Scientist: What are the two sequences?

Colleague: The target is the mini-circle protein from Actinomycetes: MHRREDRPVNELENLRRWLDDLRATVERKADGLTAEQLAARSTPPSSLSILGLVRHLAQMEHYWFVLTLSRADEPQLYVADGDWDAQFRDAVADQAVVDEAFETWRAVRVRADAVLDRLEPGDLEFVWDADDRTGSVRGALTQVLYEYARHAGHLDLLREAIDGQTGE

The starting binder is a nanobody: QLQLVESGGGLVQAGGSLRLSCTASGSTKVMGWFRQGPGKEREFVAVILVSLGIAYYVDSVKGRFTISRDNAKNTLYLQMNSLKSEDTAVYYCAANKTASRDYEYWGKGTRVTVSS

Predicted structure:
């Protein structure tokens, strides 16, 4: 795929461009599917589904950008009391669950972008050291990119198993 | 050369409040507060990333102290509530023009004394 934009000249612009590209990939891989297809574990023995991954990616953007970088005093989206499996287990074939997941994911992307819009390129190196972890602004962005890139590959296989769609 | 000027220190009873200020003479990416109690090493209190306003605190002050910044006035604040005798220290403003936590610029300090 050939891109027509000028190449980014700084790290922050490059990281954000990849984030936007990967978000668009998730949209494409979920497009046009029924609630049953979105919730399907279409690549056994894996328990992953497209819907579960959308919920997980919303949780990752919320955790890193909204809760961590902007320090919003809000609950987790799909994780309660350390139960990370709930984001996948509760991704059931129900149109109300589907609608809620995509609405939430798209809303989190808007909130995340508002946080990222406040950054300057030089802020990427800011590091904190809390009792339970050390983190950085760069670390938060690259962690979310890691999640998206890894799971975009899972989405490729899940979608292909559902209806034969291939491609990025 | 970036200069930092603190103010607002004083004597306060335990349980009371004080607000410290630090005015910077130029732009910064990171600003923070450190303190040095009698016979102790200087310790980190709180830091803010100017761009996001994101703040981090040492555990002993969480819920009691709030760091904030007025970007128009280039001024950093530390609101200190529920003060304890262990908060008695000289409080230093620190800053860096990079997001590194290796602070290059320091104020002269402002004294806070918390009496029982």
């Amino acid at each position: 795929m050939h891109r027509r934009e000028d190449r980014p000249v700084n790290e922050l612009e490059n990281l954000r461009r990849w984030l936007d590209d990967l978000r668009a990939t998730v949209e494409r891989k979920a497009d046009g599917l029924t609630a049953e297809q979105l919730a399907a574990r279409s690549t056994p023995p894996s328990s992953l589904s497209i819907l579960g991954l959308v919920r997980h990616l919303a949780q990752m953007e919320h955790y890193w950008f909204v809760l961590t970088l902007s320090r919003a005093d809000e609950p987790q989206l799909y994780v309660a009391d350390g139960d990370w499996d709930a984001q996948f287990r509760d991704a059931v074939a129900d149109q109300a669950v589907v609608d809620e997941a995509f609405e939430t994911w798209r809303a989190v992307r808007v909130r995340a972008d508002a946080v990222l819009d406040r950054l300057e390129p030089g802020d990427l190196e800011f590091v904190w050291d809390a009792d339970d972890r050390t983190g950085s602004v760069r670390g938060a962005l690259t962690q979310v990119l890691y999640e998206y890139a890894r799971h975009a590959g899972h989405l490729d296989l899940l979608r292909e198993a559902i209806d034969g769609q291939t491609g990025e | 050369q970036l200069q930092l000027v603190e103010s607002g220190g004083g004597l306060v009873q335990a349980g009371g409040s004080l607000r410290l200020s630090c005015t910077a003479s130029g732009s910064t990416k990171v600003m923070g507060w450190f303190r040095q109690g009698p016979g102790k090493e200087r310790e980190f209190v709180a830091v803010i990333l100017v761009s996001l306003g994101i703040a981090y605190y040492v555990d002993s002050v969480k819920g009691r102290f709030t760091i904030s910044r007025d970007n128009a006035k280039n001024t950093l604040y530390l609101q200190m509530n529920s003060l304890k005798s262990e908060d008695t220290a000289v409080y230093y403003c620190a800053a860096n023009k990079t997001a590194s936590r290796d602070y290059e610029y320091w104020g002269k300090g402002t004294r806070v004394t918390v009496s029982s």

Numbering runs sequentially along each chain, with no antibody scheme.

Scientist: Where does the nanobody sit?

Colleague: Around target Phe126, which meets binder Val30, Val47, Leu49 and Tyr56. Nearby, binder Lys29 forms salt bridges with target Glu120 and Asp123, and binder Ser51 hydrogen-bonds to that aspartate. Target Leu69 and Arg71 line another side. All structures and binding effects here are predictions, not measurements, and may be mistaken.

Scientist: What does A99S/R101T do in CDR3?

Colleague: It ranks higher and becomes the best design so far. Ser99 trades alanine's backbone hydrogen bond to target Glu125 for a bond to Asp123, while Thr101 gives up arginine's contacts with target Val127 and Trp128. The binder shifts, gaining backbone hydrogen bonds to target Arg71 and Asp129. Neither mutation can take the credit alone.

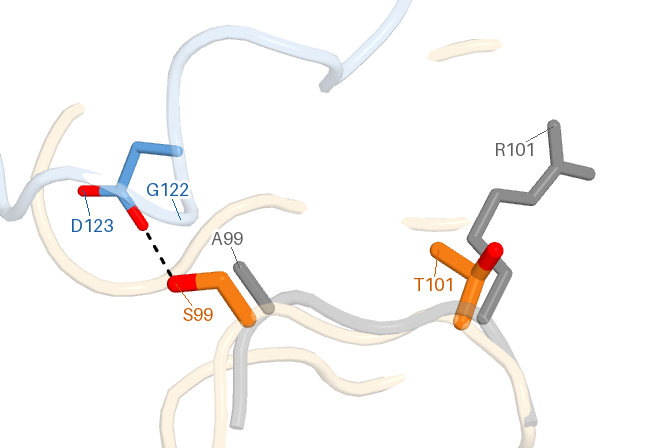
A99S/R101T near target Gly122 and Asp123, with the old binder overlaid on the new pose, old side chains gray, new ones orange and target residues blue. These views use one predicted model apiece and draw its polar contacts as dashes; the discussion ignores those that don't recur across predictions.

Scientist: And adding S51W/L52V in CDR2?

Colleague: Predicted binding is much weaker. Ser51 only grazes the target, while Leu52 rests against target Arg118 and Leu119. Tryptophan may crowd the site and valine may fall short, but the variant cannot be placed reliably.

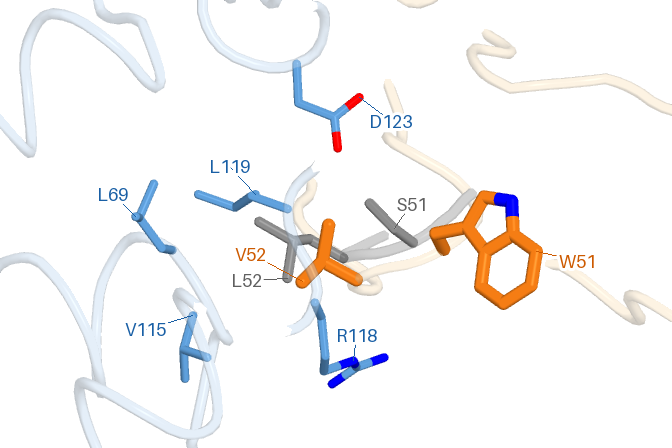
S51W/L52V with target Leu69, Val115, Arg118, Leu119 and Asp123.

Scientist: What about S51I/A55L?

Colleague: It ranks far lower, with no dependable pose. Ala55 pairs its backbone with that of target Asp129, which needs no larger side chain. Isoleucine also puts a greasy group near charged target Arg118 and Asp123, a possible mismatch.

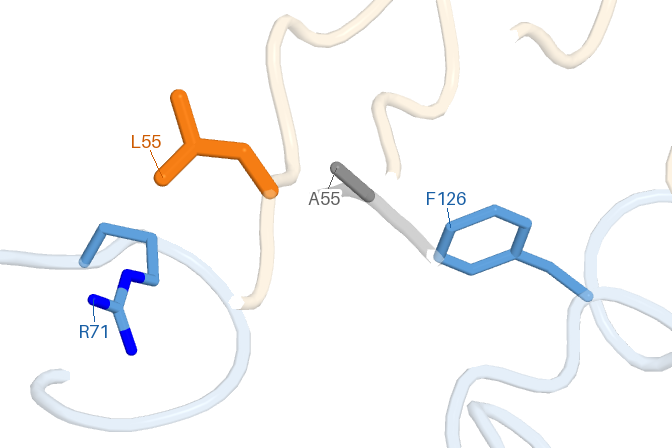
A55L with target Arg71 and Phe126.

Scientist: How does L49I/I54P fare?

Colleague: The predicted effect is strongly negative. Both original residues touch target Phe126. Isoleucine branches closer to the backbone than leucine, and proline may distort the loop, though the new contacts are uncertain.

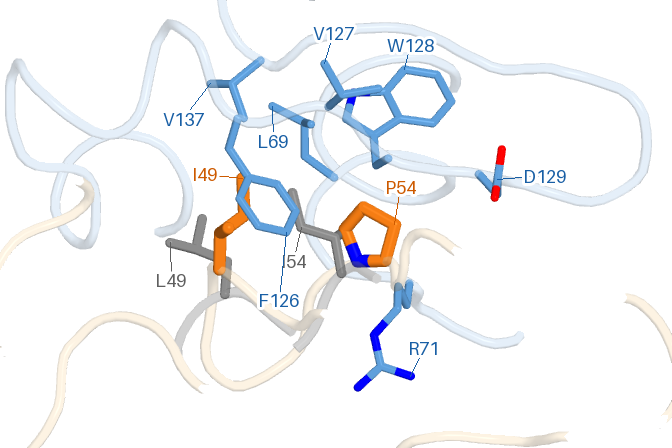
L49I/I54P overlaid on the earlier pose, with target Leu69, Arg71, Phe126 and Trp128.

Scientist: And S51G/G53Y/Y56N?

Colleague: This ranks far lower, and its placement is unresolved. Asparagine lacks the ring that Tyr56 lays across target Val127, Trp128 and Asp129. Replacing flexible Gly53 might also disturb its backbone bond to target Arg71.

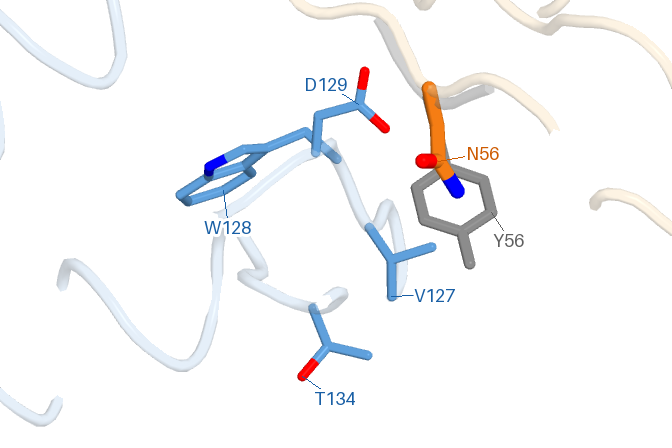
Y56N with target Val127, Trp128, Asp129 and Thr134.

Scientist: What happens with K29Y/G53D/I54T?

Colleague: Predicted binding is weaker. Tyr29, in CDR1, loses the salt bridge to target Glu120, and Asp53 loses the backbone bond to target Arg71. Thr54 touches target Ser70 and Arg71 but, unlike isoleucine, misses Phe126 and Trp128. The binder also shifts off target Asp129.

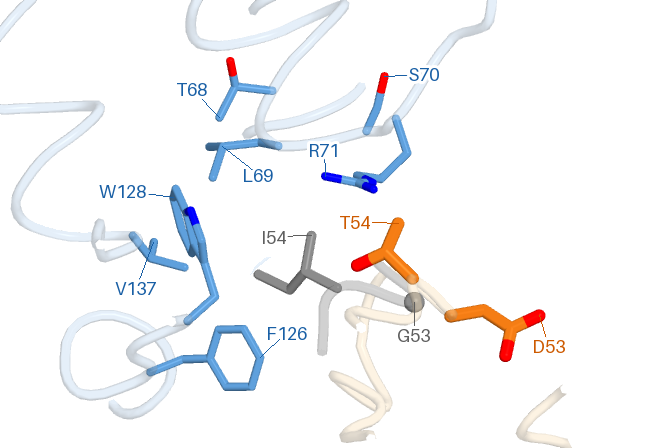
G53D/I54T with target Leu69, Ser70, Arg71, Phe126 and Trp128.

Scientist: And K29R/I54S/A55T?

Colleague: The predicted effect is positive, making this the best design so far. Arg29 touches target Glu120 without lysine's salt bridge. Ser54 exchanges hydrophobic packing for a hydrogen bond to the backbone of target Leu69, and the backbone at binder position 55 switches from target Asp129 to Arg71. In the shifted pose, binder Tyr56 bonds to the backbone of target Thr68. This helix seems to welcome hydroxyl groups, though the mutations' effects cannot be separated.

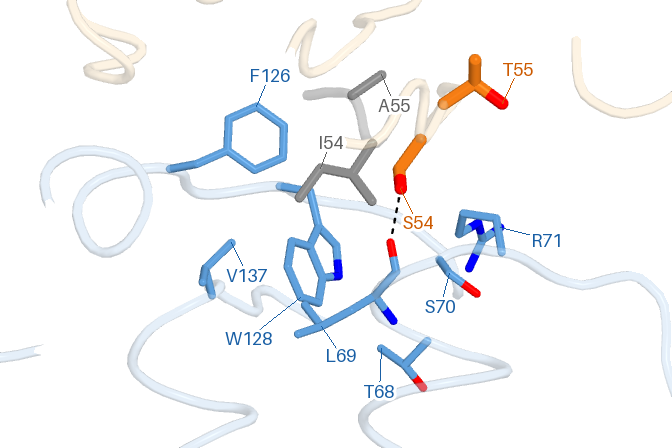
I54S/A55T with target Thr68, Leu69, Arg71, Phe126 and Trp128.

Scientist: From there, what does L49I/S54Q do?

Colleague: It ranks far lower and yields no trustworthy pose. Leu49 lies against target Phe126, where isoleucine's shape may fit poorly. Glutamine may be too long to reproduce serine's bond to target Leu69.

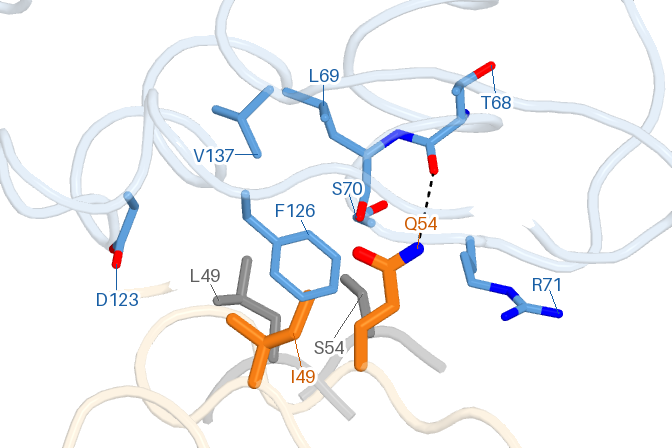
L49I/S54Q with target Leu69, Arg71, Asp123 and Phe126.

Scientist: How about R29T/L49W/S51W?

Colleague: Much weaker predicted binding. The replaced residues contact target Glu120, Phe126 and Asp123 respectively, the last through Ser51's hydrogen bond. Two tryptophans could overfill this area, but there is no reliable structure to confirm it.

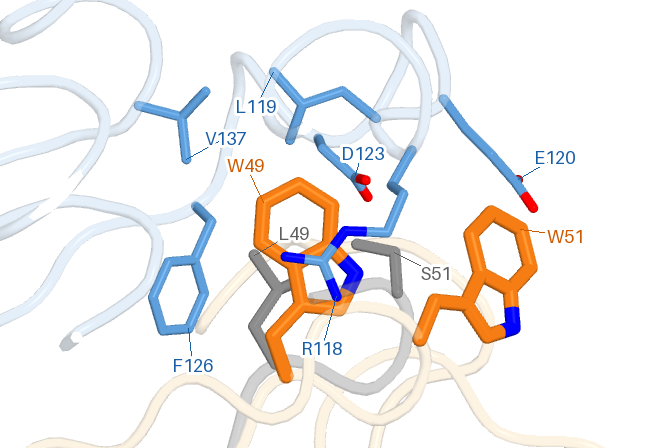
L49W/S51W overlaid on the earlier pose, with target Arg118, Glu120, Asp123 and Phe126.

Scientist: And R29H/S51K/S54Y?

Colleague: The predicted effect is strongly negative. Both serines, which bond to target Asp123 and Leu69, give way to large residues. Lysine could complement the aspartate's charge, so size may be the trouble, although the variant's position is uncertain.

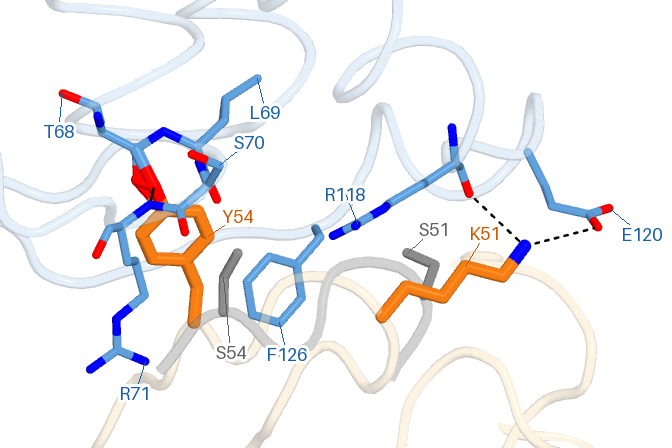
S51K/S54Y with target Leu69, Arg71, Arg118, Glu120 and Phe126.

Scientist: What does R29K/T101R give?

Colleague: It ranks lower. Yet Lys29 regains its salt bridge to target Glu120. Where Thr101 touches only target Phe126, arginine adds a hydrogen bond to the backbone of target Val127 and a salt bridge with Asp129. The contacts do not explain this result.

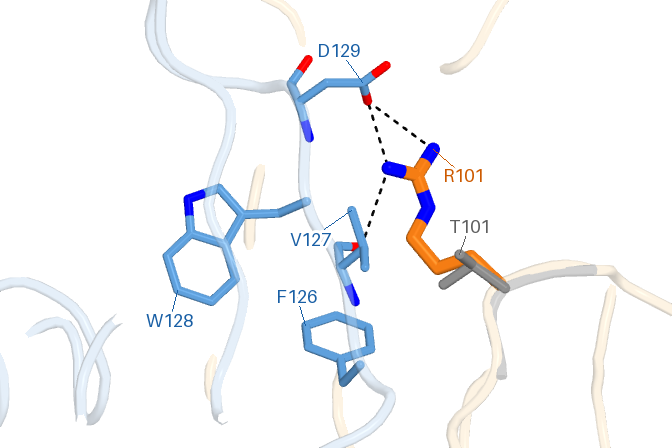
T101R with target Phe126, Val127, Trp128 and Asp129.

Scientist: And R29Y/S51N?

Colleague: Predicted binding is far weaker. Position 29 leaves target Glu120 for Gly122 and Asp123, while Asn51 keeps serine's hydrogen bond to that aspartate. Binder Thr101 loses target Phe126. Removing a positive charge beside an acidic patch may contribute, as may asparagine's extra bulk.

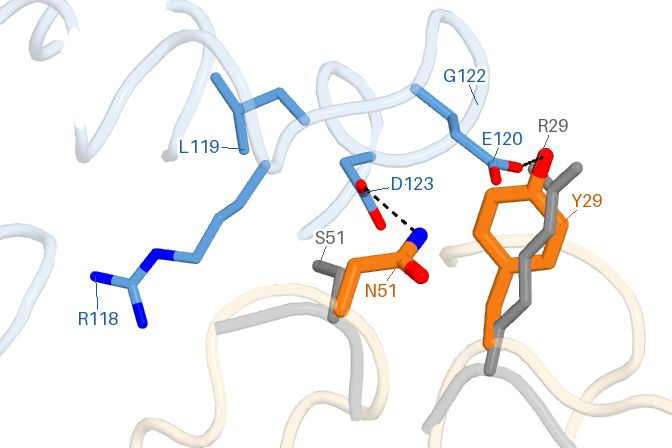
R29Y/S51N with target Arg118, Glu120, Gly122 and Asp123.

Scientist: What about N96D/T98P/E104D in CDR3?

Colleague: The predicted effect is negative. None of the original residues holds a steady target contact, and Pro98 merely brushes target Glu125. However, binder Arg29 loses target Glu120, and binder Ser99 loses its bond to target Asp123, suggesting an indirect effect through loop shape.

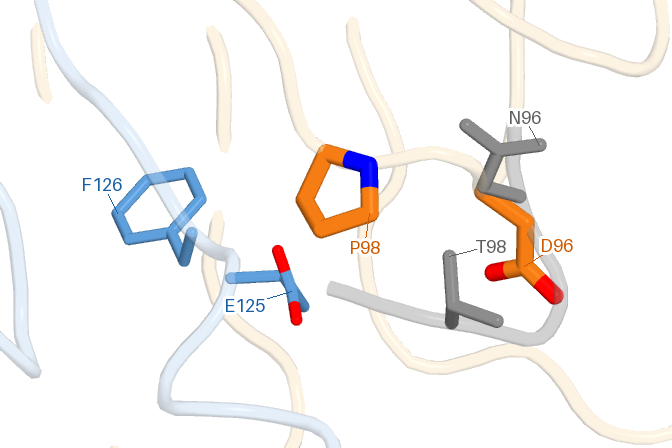
N96D/T98P near target Glu125 and Phe126, with the old binder overlaid on the new pose.

Scientist: And T55A/E104A?

Colleague: This ranks higher and is now the best design so far. Ala55 keeps threonine's backbone bond to target Arg71, and position 104 still makes no lasting contact. Binder Lys62 no longer sits close to target Arg71, which may ease repulsion. Two lower-ranking variants lose that pairing too, so it is at most a partial explanation.

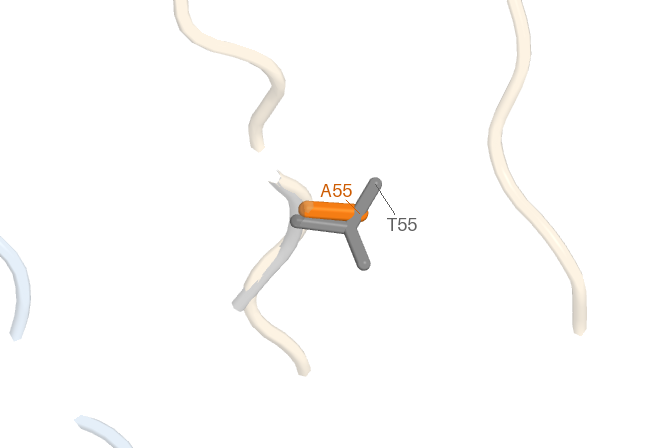
T55A, with no target residue close enough to draw.

Scientist: How does L52K/Y56F/S100N compare?

Colleague: It ranks far lower, with no convincing pose. Lysine brings a charge where Leu52 nestles among target Leu69, Val115 and Leu119. Phenylalanine lacks the hydroxyl that Tyr56 offers to the backbone of target Thr68 and Leu69. Either could be costly, and Ser100, which only skims target Glu125, cannot be excluded.

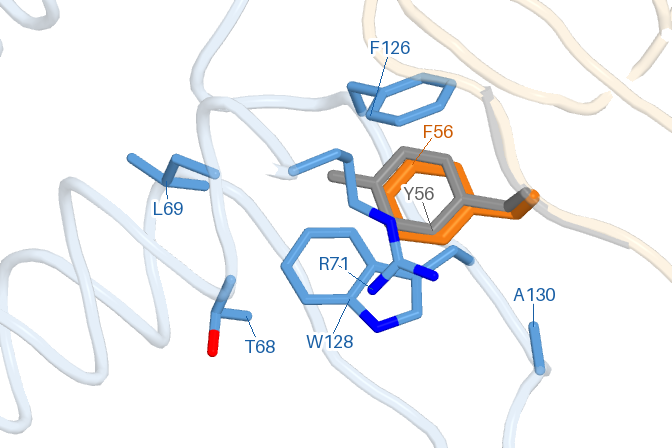
Y56F overlaid on the earlier pose, with target Thr68, Leu69, Arg71, Phe126 and Trp128.

Scientist: Which design is best overall?

Colleague: The one carrying K29R/I54S/A99S/R101T/E104A, with position 55 back at alanine. It ranks far higher than the start, and its interface is confidently predicted.

Its sequence is: QLQLVESGGGLVQAGGSLRLSCTASGSTRVMGWFRQGPGKEREFVAVILVSLGSAYYVDSVKGRFTISRDNAKNTLYLQMNSLKSEDTAVYYCAANKTSSTDYAYWGKGTRVTVSS

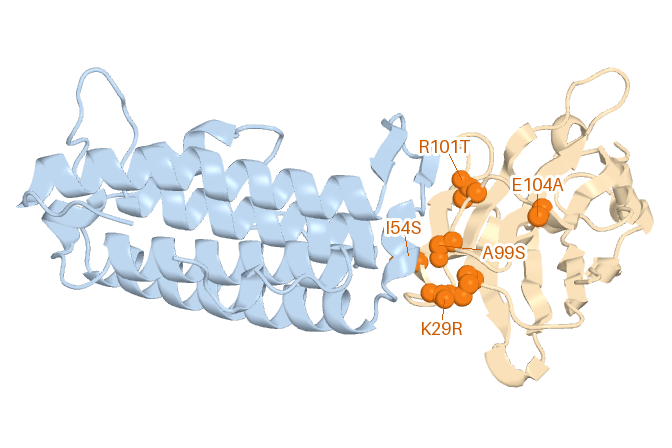
The final complex, with the target pale blue, the binder pale orange and side chains that differ from the start as orange spheres.

Scientist: So what does this target want from a binder?

Colleague: The predictions favor a hydrophobic center with polar edges. Binder Val30, Val47, Leu49 and Tyr56 gather around target Phe126, while binder Leu52 covers target Leu69, Val115 and Leu119. Binder Ser54 and Tyr56 offer hydroxyls to the target backbone around Leu69, and alanine suffices at 55, where the backbone does the bonding. For acidic target Glu120 and Asp123, the favored partners are a positive Arg29, which ends up salt-bridged to the aspartate, and small hydrogen-bonding serines at 51 and 99.

The predictions disfavor variants that replace Ser51, Leu49, Leu52 or Tyr56, enlarge Ser54, or remove the charge at 29. Those mutations always come with others, so each warning is an inference. Extra contacts, as with Arg101, do not guarantee stronger predicted binding.